Reshaping a minibinder against a molybdenum cofactor guanylyltransferase

The target is a molybdenum cofactor guanylyltransferase from Butyrivibrio, or possibly one domain of it. Every structure and binding effect described here comes from computation, not measurement.

Target sequence: MKFSGIVLAGGKSSRMKTDKAGLLLNGKTLLEIQVEKLTTLGCDDVIVSGKVLPADNILISSDSQQPVDADQTATIHPVSDIIPDLGPMGGLYSCFPECNHSCAIVMSVDVPLLSKETLQQLLNAHFDKNPDATILSYCGRPEPLIGVYNTAHSALCKELIDNKKLAIRALLERLDCQYYDFHGDPNELQNCNSPEDYAQIKHVLSLDANIQITG

Starting design, 91 residues: MRRRRMKAKNFLFIHRLFSKLDRDRRLELAEFYLANGADLGAVGPGAYDPFGVTEEEQAEYAAMSEANRAEVRATMKPILRRLLAEARAAQ

Here is the predicted structure of the unmutated complex.
Amino acid sequence: MKFSGIVLAGGKSSRMKTDKAGLLLNGKTLLEIQVEKLTTLGCDDVIVSGKVLPADNILISSDSQQPVDADQTATIHPVSDIIPDLGPMGGLYSCFPECNHSCAIVMSVDVPLLSKETLQQLLNAHFDKNPDATILSYCGRPEPLIGVYNTAHSALCKELIDNKKLAIRALLERLDCQYYDFHGDPNELQNCNSPEDYAQIKHVLSLDANIQITG
Amino acid sequence: MRRRRMKAKNFLFIHRLFSKLDRDRRLELAEFYLANGADLGAVGPGAYDPFGVTEEEQAEYAAMSEANRAEVRATMKPILRRLLAEARAAQ
Repeated sequence: MKFSGIVLAGGKSSRMKTDKAGLLLNGKTLLEIQVEKLTTLGCDDVIVSGKVLPADNILISSDSQQPVDADQTATIHPVSDIIPDLGPMGGLYSCFPECNHSCAIVMSVDVPLLSKETLQQLLNAHFDKNPDATILSYCGRPEPLIGVYNTAHSALCKELIDNKKLAIRALLERLDCQYYDFHGDPNELQNCNSPEDYAQIKHVLSLDANIQITG
Repeated sequence: MRRRRMKAKNFLFIHRLFSKLDRDRRLELAEFYLANGADLGAVGPGAYDPFGVTEEEQAEYAAMSEANRAEVRATMKPILRRLLAEARAAQ
């Protein structure tokens, strides 16, 4: 089963917002941590929403017909929002048309401890029931930015934007959603939105040598 | 301009380097690396390196195929040229 990955790397949280994707945990950036989960699960098509390099423009390179070597063959495609400053809704609106596959894992850089096993469970549930979206739920609370979305929804995103309905919940209300109950380690869902959060995540990693932030 | 697709490992390597970049040293960085063809391998161990590239990162770059190193250089050059232009405009 083929899928794209959308990594939401932009954000307007506190003083971390411009450099969050580049923060290092055990020598890897938050972006790298999330992308490696996707590629390890077999994703060949990664879309990055938000500015992650210091220059504003990245020109179209030559096509990707290079021979497969021992490395992963997955590609990354950074995408700027078509309409800026609309939060995650703006990101999804811009990224859905850029996906090569009919569904995509959606996650932010904000949850670096989220396991690839949890992502695999979401994929399995999505392919089993074939809903419009499969969304992680924890203690009865949806996590809209941890899920699998079918990618054919850019027109719906545009309609919601035009009506100033920017919360992802508004998108989910229009979709046939499956909610997947999370029963794993709650630390997987810990957000990295502030320097305090970052310090706490480093502390959690120092206490449990079995927690892996791997691709 | 269209968005560029590239191999994920090459993109992530570049992202890690620029994430360590001291923004106050953008002019020095851009001048140094453009003079060296944006080639991390052209500057040997112990040479001045404004990115602070670790021995592990040097080994990672050296282990790439030439096609991958070329993609890294081709991606870094326009970013470095933009940083140079911005740093000169700020003076």

The binder's N-terminal loop runs along the target strand around I76. Helix 1 lays F11, L12 and H15 across a largely hydrophobic patch that includes target L31, V35, V52 and L53, while helix 4 rests against target P54 and A55. Each step modifies the incumbent, the best design so far, and its substitutions carry forward only if the variant takes over that role.

1. The first step pairs R4Q with K7E, both in the binder's N-terminal loop. R4 lies against target I58, L59 and I60, and K7 grazes target A74 and T75. By the model's reckoning, the variant binds about as well as the incumbent. Q4 keeps only I60, and E7 stays peripheral, suggesting that neither positive charge is essential.

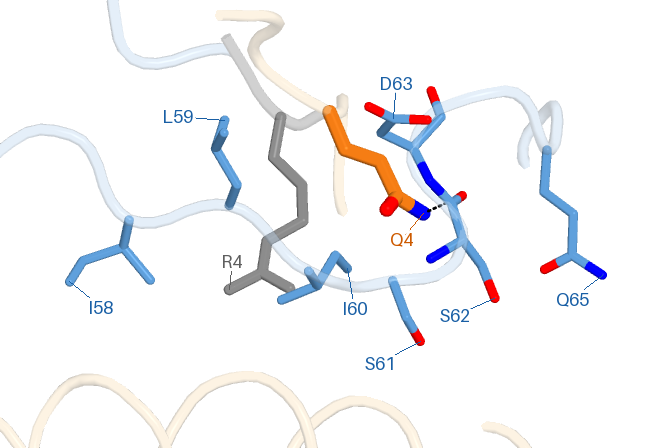
R4Q near target I58, L59 and I60, with the old side chain gray, the new one orange and target residues blue. Here and below, any dashes link polar atoms that lie close in one sampled model; only those that persist from model to model count as bonds in the text.

2. K20R in helix 1 and R26Q in helix 2 replace residues with no lasting hold on the target. In silico, affinity improves, and this variant becomes the incumbent. Neither new side chain makes a lasting contact either, though binder H15 switches its hydrogen bond from target T29 to D19. The contacts offer no clear explanation.

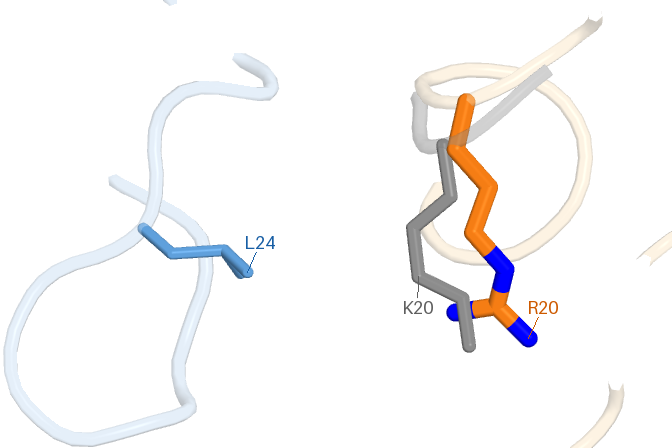
K20R beside target L24.

3. R4M comes with F11M. Binder R4 now only skims the target around I60, whereas F11 nestles among target V52, L53, I76 and P78. With both substitutions, the complex is predicted to form less readily. M4 remains marginal and M11 loses L53. A flexible methionine may fill this hollow less well than a ring, though the pairing leaves the cause open.

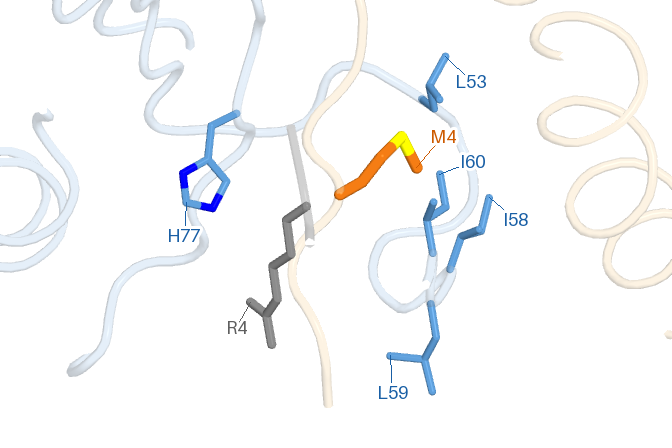
R4M with target I58, L59, I60 and H77.

4. M6L alters a loop residue whose backbone hydrogen-bonds to that of target I76. Predicted affinity is about the same as the incumbent's. L6 preserves the bond, as one might expect of a contact made by the main chain.

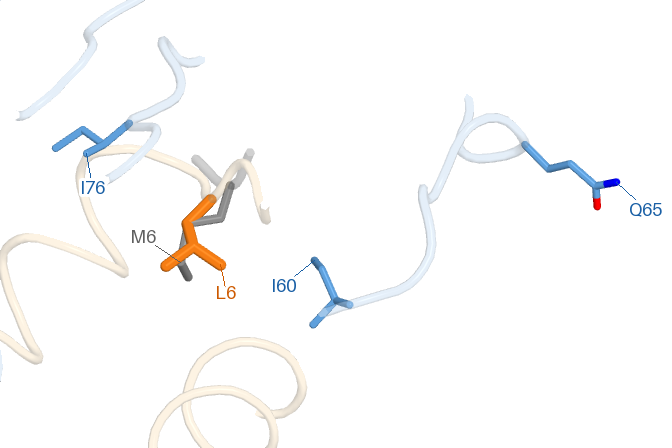
M6L near target I60, Q65 and I76.

5. H15Q replaces the helix 1 histidine that hydrogen-bonds to target D19 and touches A21, T29, L31 and V52. Computed affinity decreases. Q15 bonds to T29 and reaches L53, but gives up D19 and A21. Histidine's combination of a flat ring and polar nitrogens may suit this partly polar pocket better than an amide does.

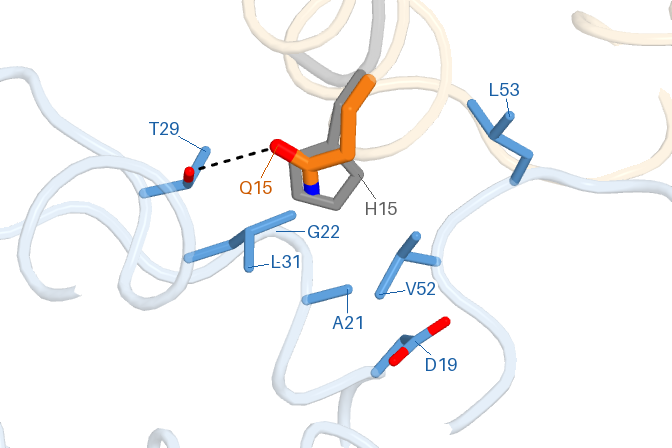
H15Q among target D19, A21, T29, L31, V52 and L53.

6. L12K changes a helix 1 leucine seated against target L31, E32, V35 and I76. Predicted binding falls sharply, and the model can no longer place the binder reliably. Although target E32 offers a possible partner for lysine, putting a charge among the hydrophobic neighbors probably costs too much.

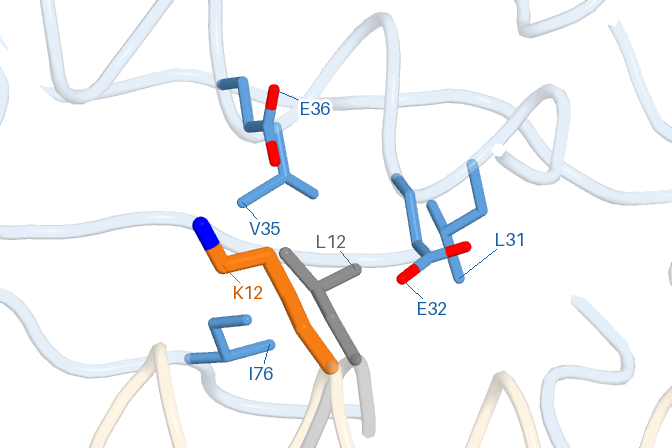
L12K with target L31, E32, V35 and I76.

7. This step combines M6L, H15F, F18L and F32L. Binder M6 holds its backbone bond, H15 occupies its pocket, F18 covers target L53 and P54, and F32 in helix 2 has no regular partner. The model rates the variant a weaker binder than the incumbent. F15 touches more of the pocket but cannot hydrogen-bond to target D19, and L18 keeps only P54. The lost bond is a plausible cause, though it also vanishes harmlessly in step 4.

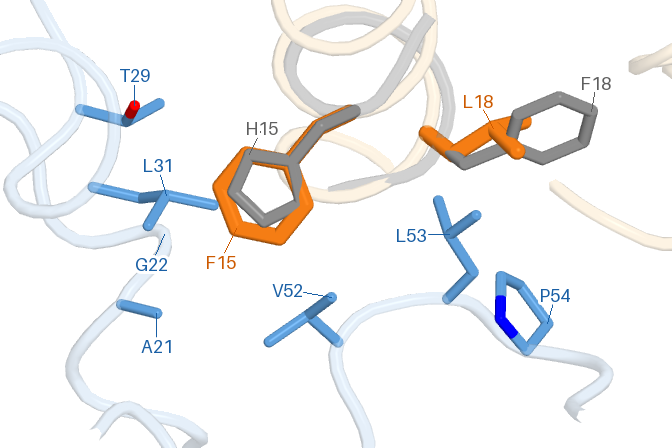
H15F and F18L near target A21, T29, V52, L53 and P54.

8. Next come M6I, K7N, F18L and A42S. Binder M6 pairs with target I76, K7 leans on target V68 and T73, F18 covers target L53 and P54, and the loop residue A42 has no settled contact. In silico, affinity rises, giving a new incumbent. The binder shifts: N7 hydrogen-bonds to target Q72, and H15 bonds to target T29 again. I6 keeps the backbone pairing, L18 retains P54, and S42 stays uninvolved. The gain cannot be assigned to any one substitution.

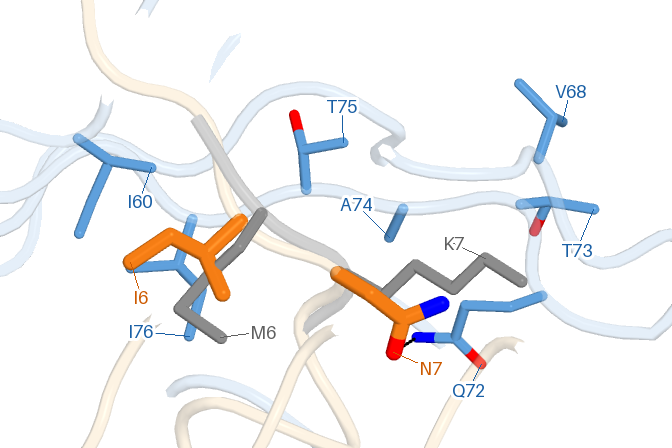
M6I and K7N beside target V68, Q72, T73 and I76.

9. E71R reverses the charge of a helix 4 residue resting on target Q66. The complex is expected to form less readily. R71 merely brushes target P67, so the longer, positive side chain may fit this loop less comfortably.

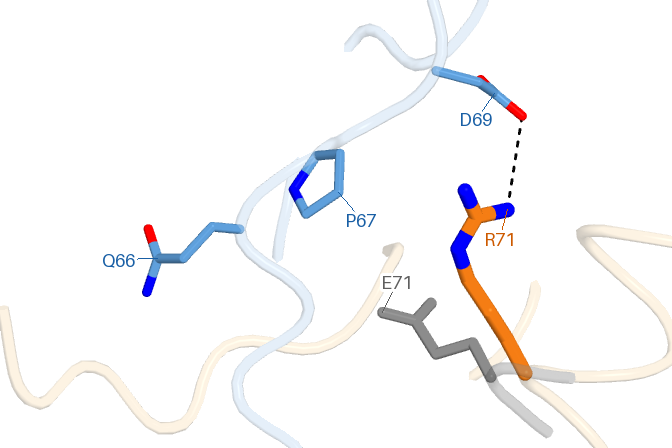
E71R near target Q66, P67 and D69.

10. R20Y replaces a helix 1 arginine in glancing contact with target G22 and L24. Predicted affinity is diminished. Y20 settles against target L23, L24 and T29, but binder L12 loses target I76 and binder R5 loses target T75. The ring may win its new contacts by pulling the binder away from more useful ones.

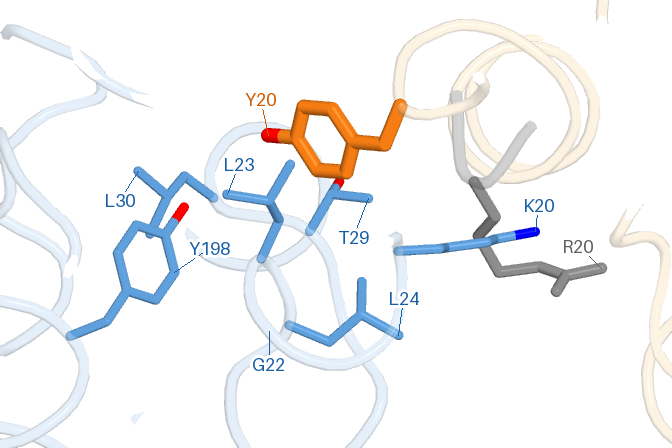
R20Y with target G22, L23, L24 and T29.

11. R2Y, I14E, L18Y and L83F arrive together. Binder R2 has no fixed partner, I14 grazes target L53, and L18 and L83 both touch target P54. Computed affinity drops steeply, and no trustworthy binding mode emerges. A charge near L53 or crowding around P54 could be responsible, but these effects cannot be separated.

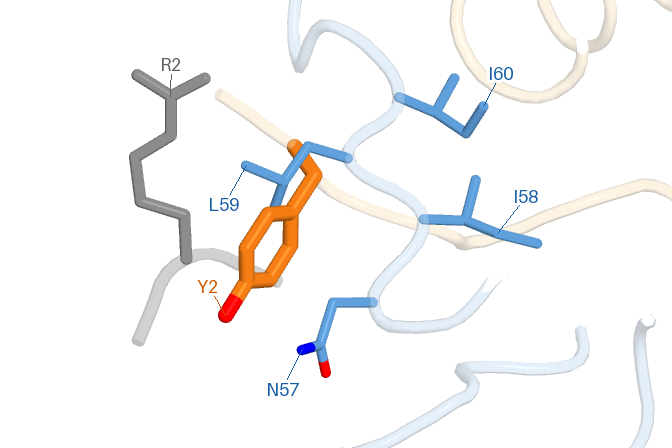
R2Y near target N57, I58, L59 and I60, with the variant overlaid on the earlier design's pose.

12. This step makes R5G, H15F, G41F and E71Q. Binder R5 forms a salt bridge with target D45 and hydrogen-bonds to target E98 and N100. Binder H15 bonds to target T29 and V52, E71 touches target Q66, and G41 has no lasting contact. Predicted binding goes down. The pose moves, G5 and Q71 make only faint contact, and F41 finds no partner. Losing the polar bonds at positions 5 and 15 is a likely contributor.

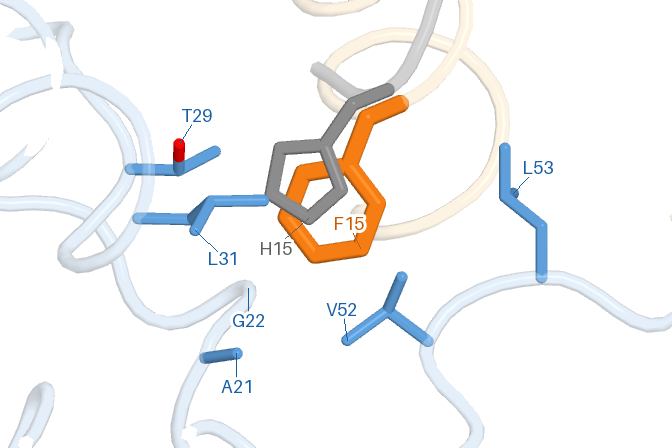
H15F among target A21, G22, T29, L31, V52 and L53.

13. R4L replaces the loop arginine, which now lies against target L59 and S61. By the model's reckoning, this is a stronger binder, and it becomes the incumbent. L4 tucks against target I58, I60 and P78 and pairs its backbone with I58. Binder R2 and M1 add backbone bonds to target I60 and S62, respectively. The branched, hydrophobic side chain seems to anchor the whole terminus, something not seen in the earlier glutamine and methionine variants.

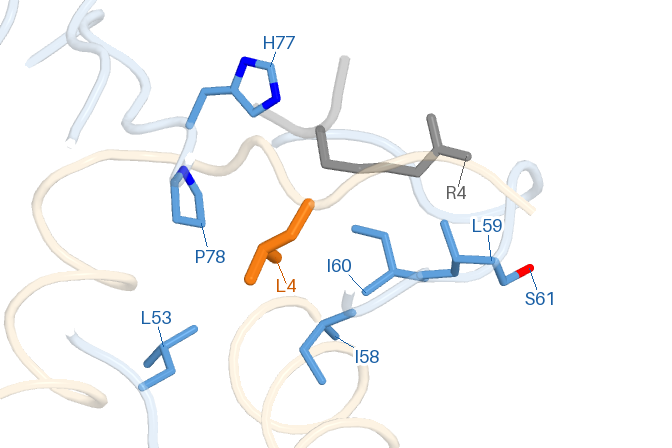
R4L with target I58, L59, I60, S61 and P78.

14. N7S shortens the loop residue that hydrogen-bonds to the backbone of target Q72. In silico, affinity is on par with the incumbent's. S7 loses the bond and only skirts the nearby surface, so that bond appears dispensable.

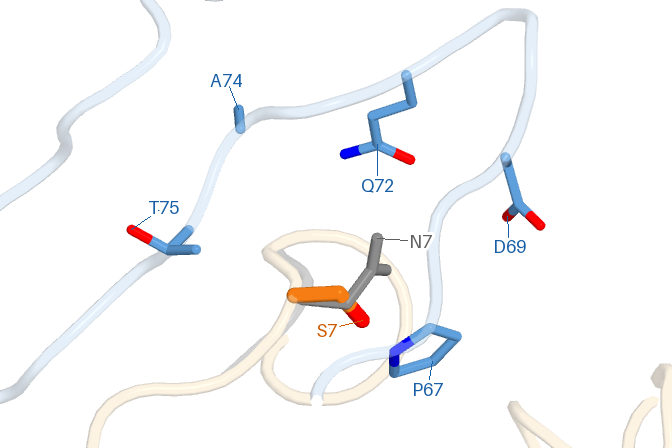
N7S near target P67, Q72, A74 and T75.

15. R5L, I6W, H15F and R82K are combined. Binder R5 engages target D45, T75, H77 and E98, I6 pairs with target I76, and H15 fills its pocket. R82 in helix 4 touches target A55 and I58 and bonds to the D56 backbone. The complex is predicted to form far less readily. L5 keeps only H77, K82 keeps only A55, and the backbone bonds of binder M1 and R2 disappear. W6 adds target P78 and F15 adds target G22, but these gains apparently cannot offset the losses.

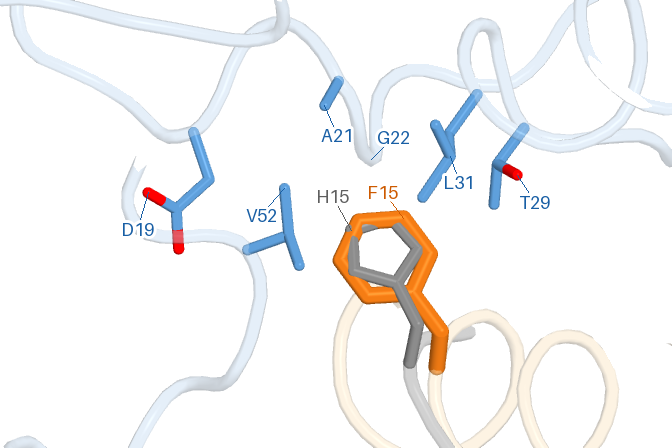
H15F with target D19, A21, G22, T29, L31 and V52.

16. F11W enlarges the helix 1 ring lodged among target V52, L53, I76 and P78. Predicted affinity is greatly diminished. W11 reaches L31 but loses P78, and binder M1 and L4 lose their backbone bonds. The indole is probably too bulky to fit without disturbing the neighboring terminus.

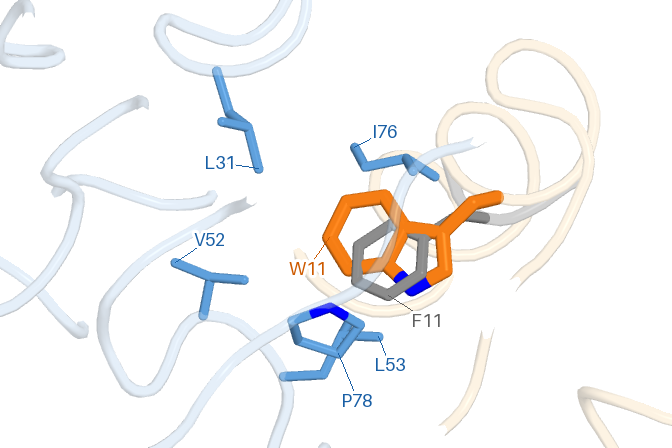
F11W among target L31, V52, L53, I76 and P78.

17. Q26N removes a methylene from a helix 2 residue that by now touches target P54. Computed affinity decreases markedly. N26 has no lasting contact, binder I79 loses target L53, and binder R82 loses target I58. Glutamine's reach may help seat this edge of the interface, though the contacts only partly explain so large a drop.

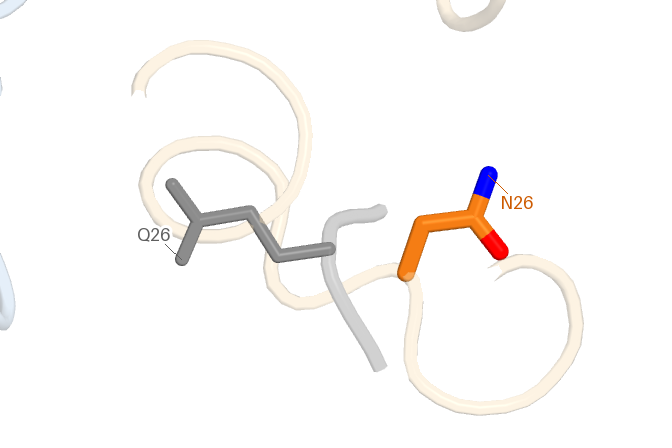
Q26N, with the old binder overlaid on the new pose and no target residue near enough to draw.

18. A74E adds a charge to helix 4, where the alanine just grazes target I60 and S64. Predicted binding is essentially flat. E74 grazes the same residues, which suggests a tolerant position at the rim.

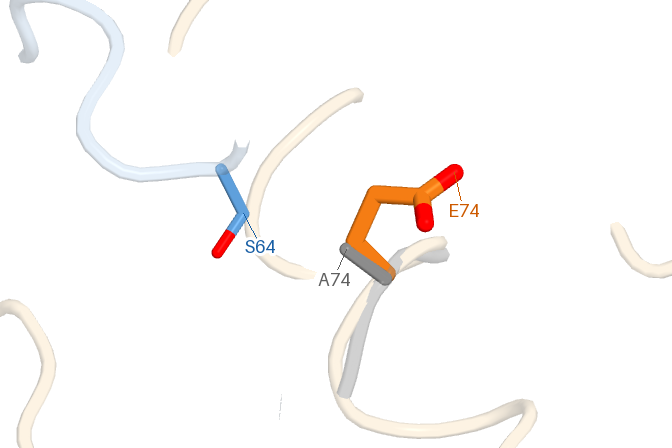
A74E beside target S64.

The best design overall comes from step 13 and carries R4L, M6I, K7N, F18L, K20R, R26Q and A42S. It is predicted to bind far better than the starting design, with a confidently modeled interface.

Final design: MRRLRINAKNFLFIHRLLSRLDRDRQLELAEFYLANGADLGSVGPGAYDPFGVTEEEQAEYAAMSEANRAEVRATMKPILRRLLAEARAAQ

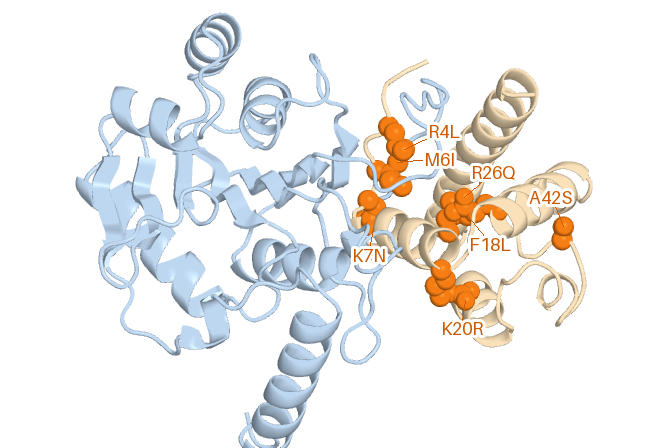
The final complex, with the target pale blue, the binder pale orange and side chains that differ from the start as orange spheres.

For this target, the predictions favor an extended N-terminus that makes backbone bonds to target I58, I60, S62 and I76, anchored by leucine at binder position 4. Arginine at position 5 supplies a salt bridge to target D45, although it is only ever replaced alongside other substitutions. Helix 1 does best with phenylalanine at 11, leucine at 12 and histidine at 15, matching a hydrophobic patch with a polar edge. Around target P54, the favored arrangement has binder L18, I79 and L83, with glutamine at 26 and R82 alongside.

Binder positions 7 and 74 look more forgiving. The predictions argue against lysine at 12, tryptophan at 11, glutamine at 15, tyrosine at 20, asparagine at 26 and arginine at 71, and every combination containing phenylalanine at 15 also fares worse. Extra contact from a larger side chain appears to be of little use if the established anchors slip.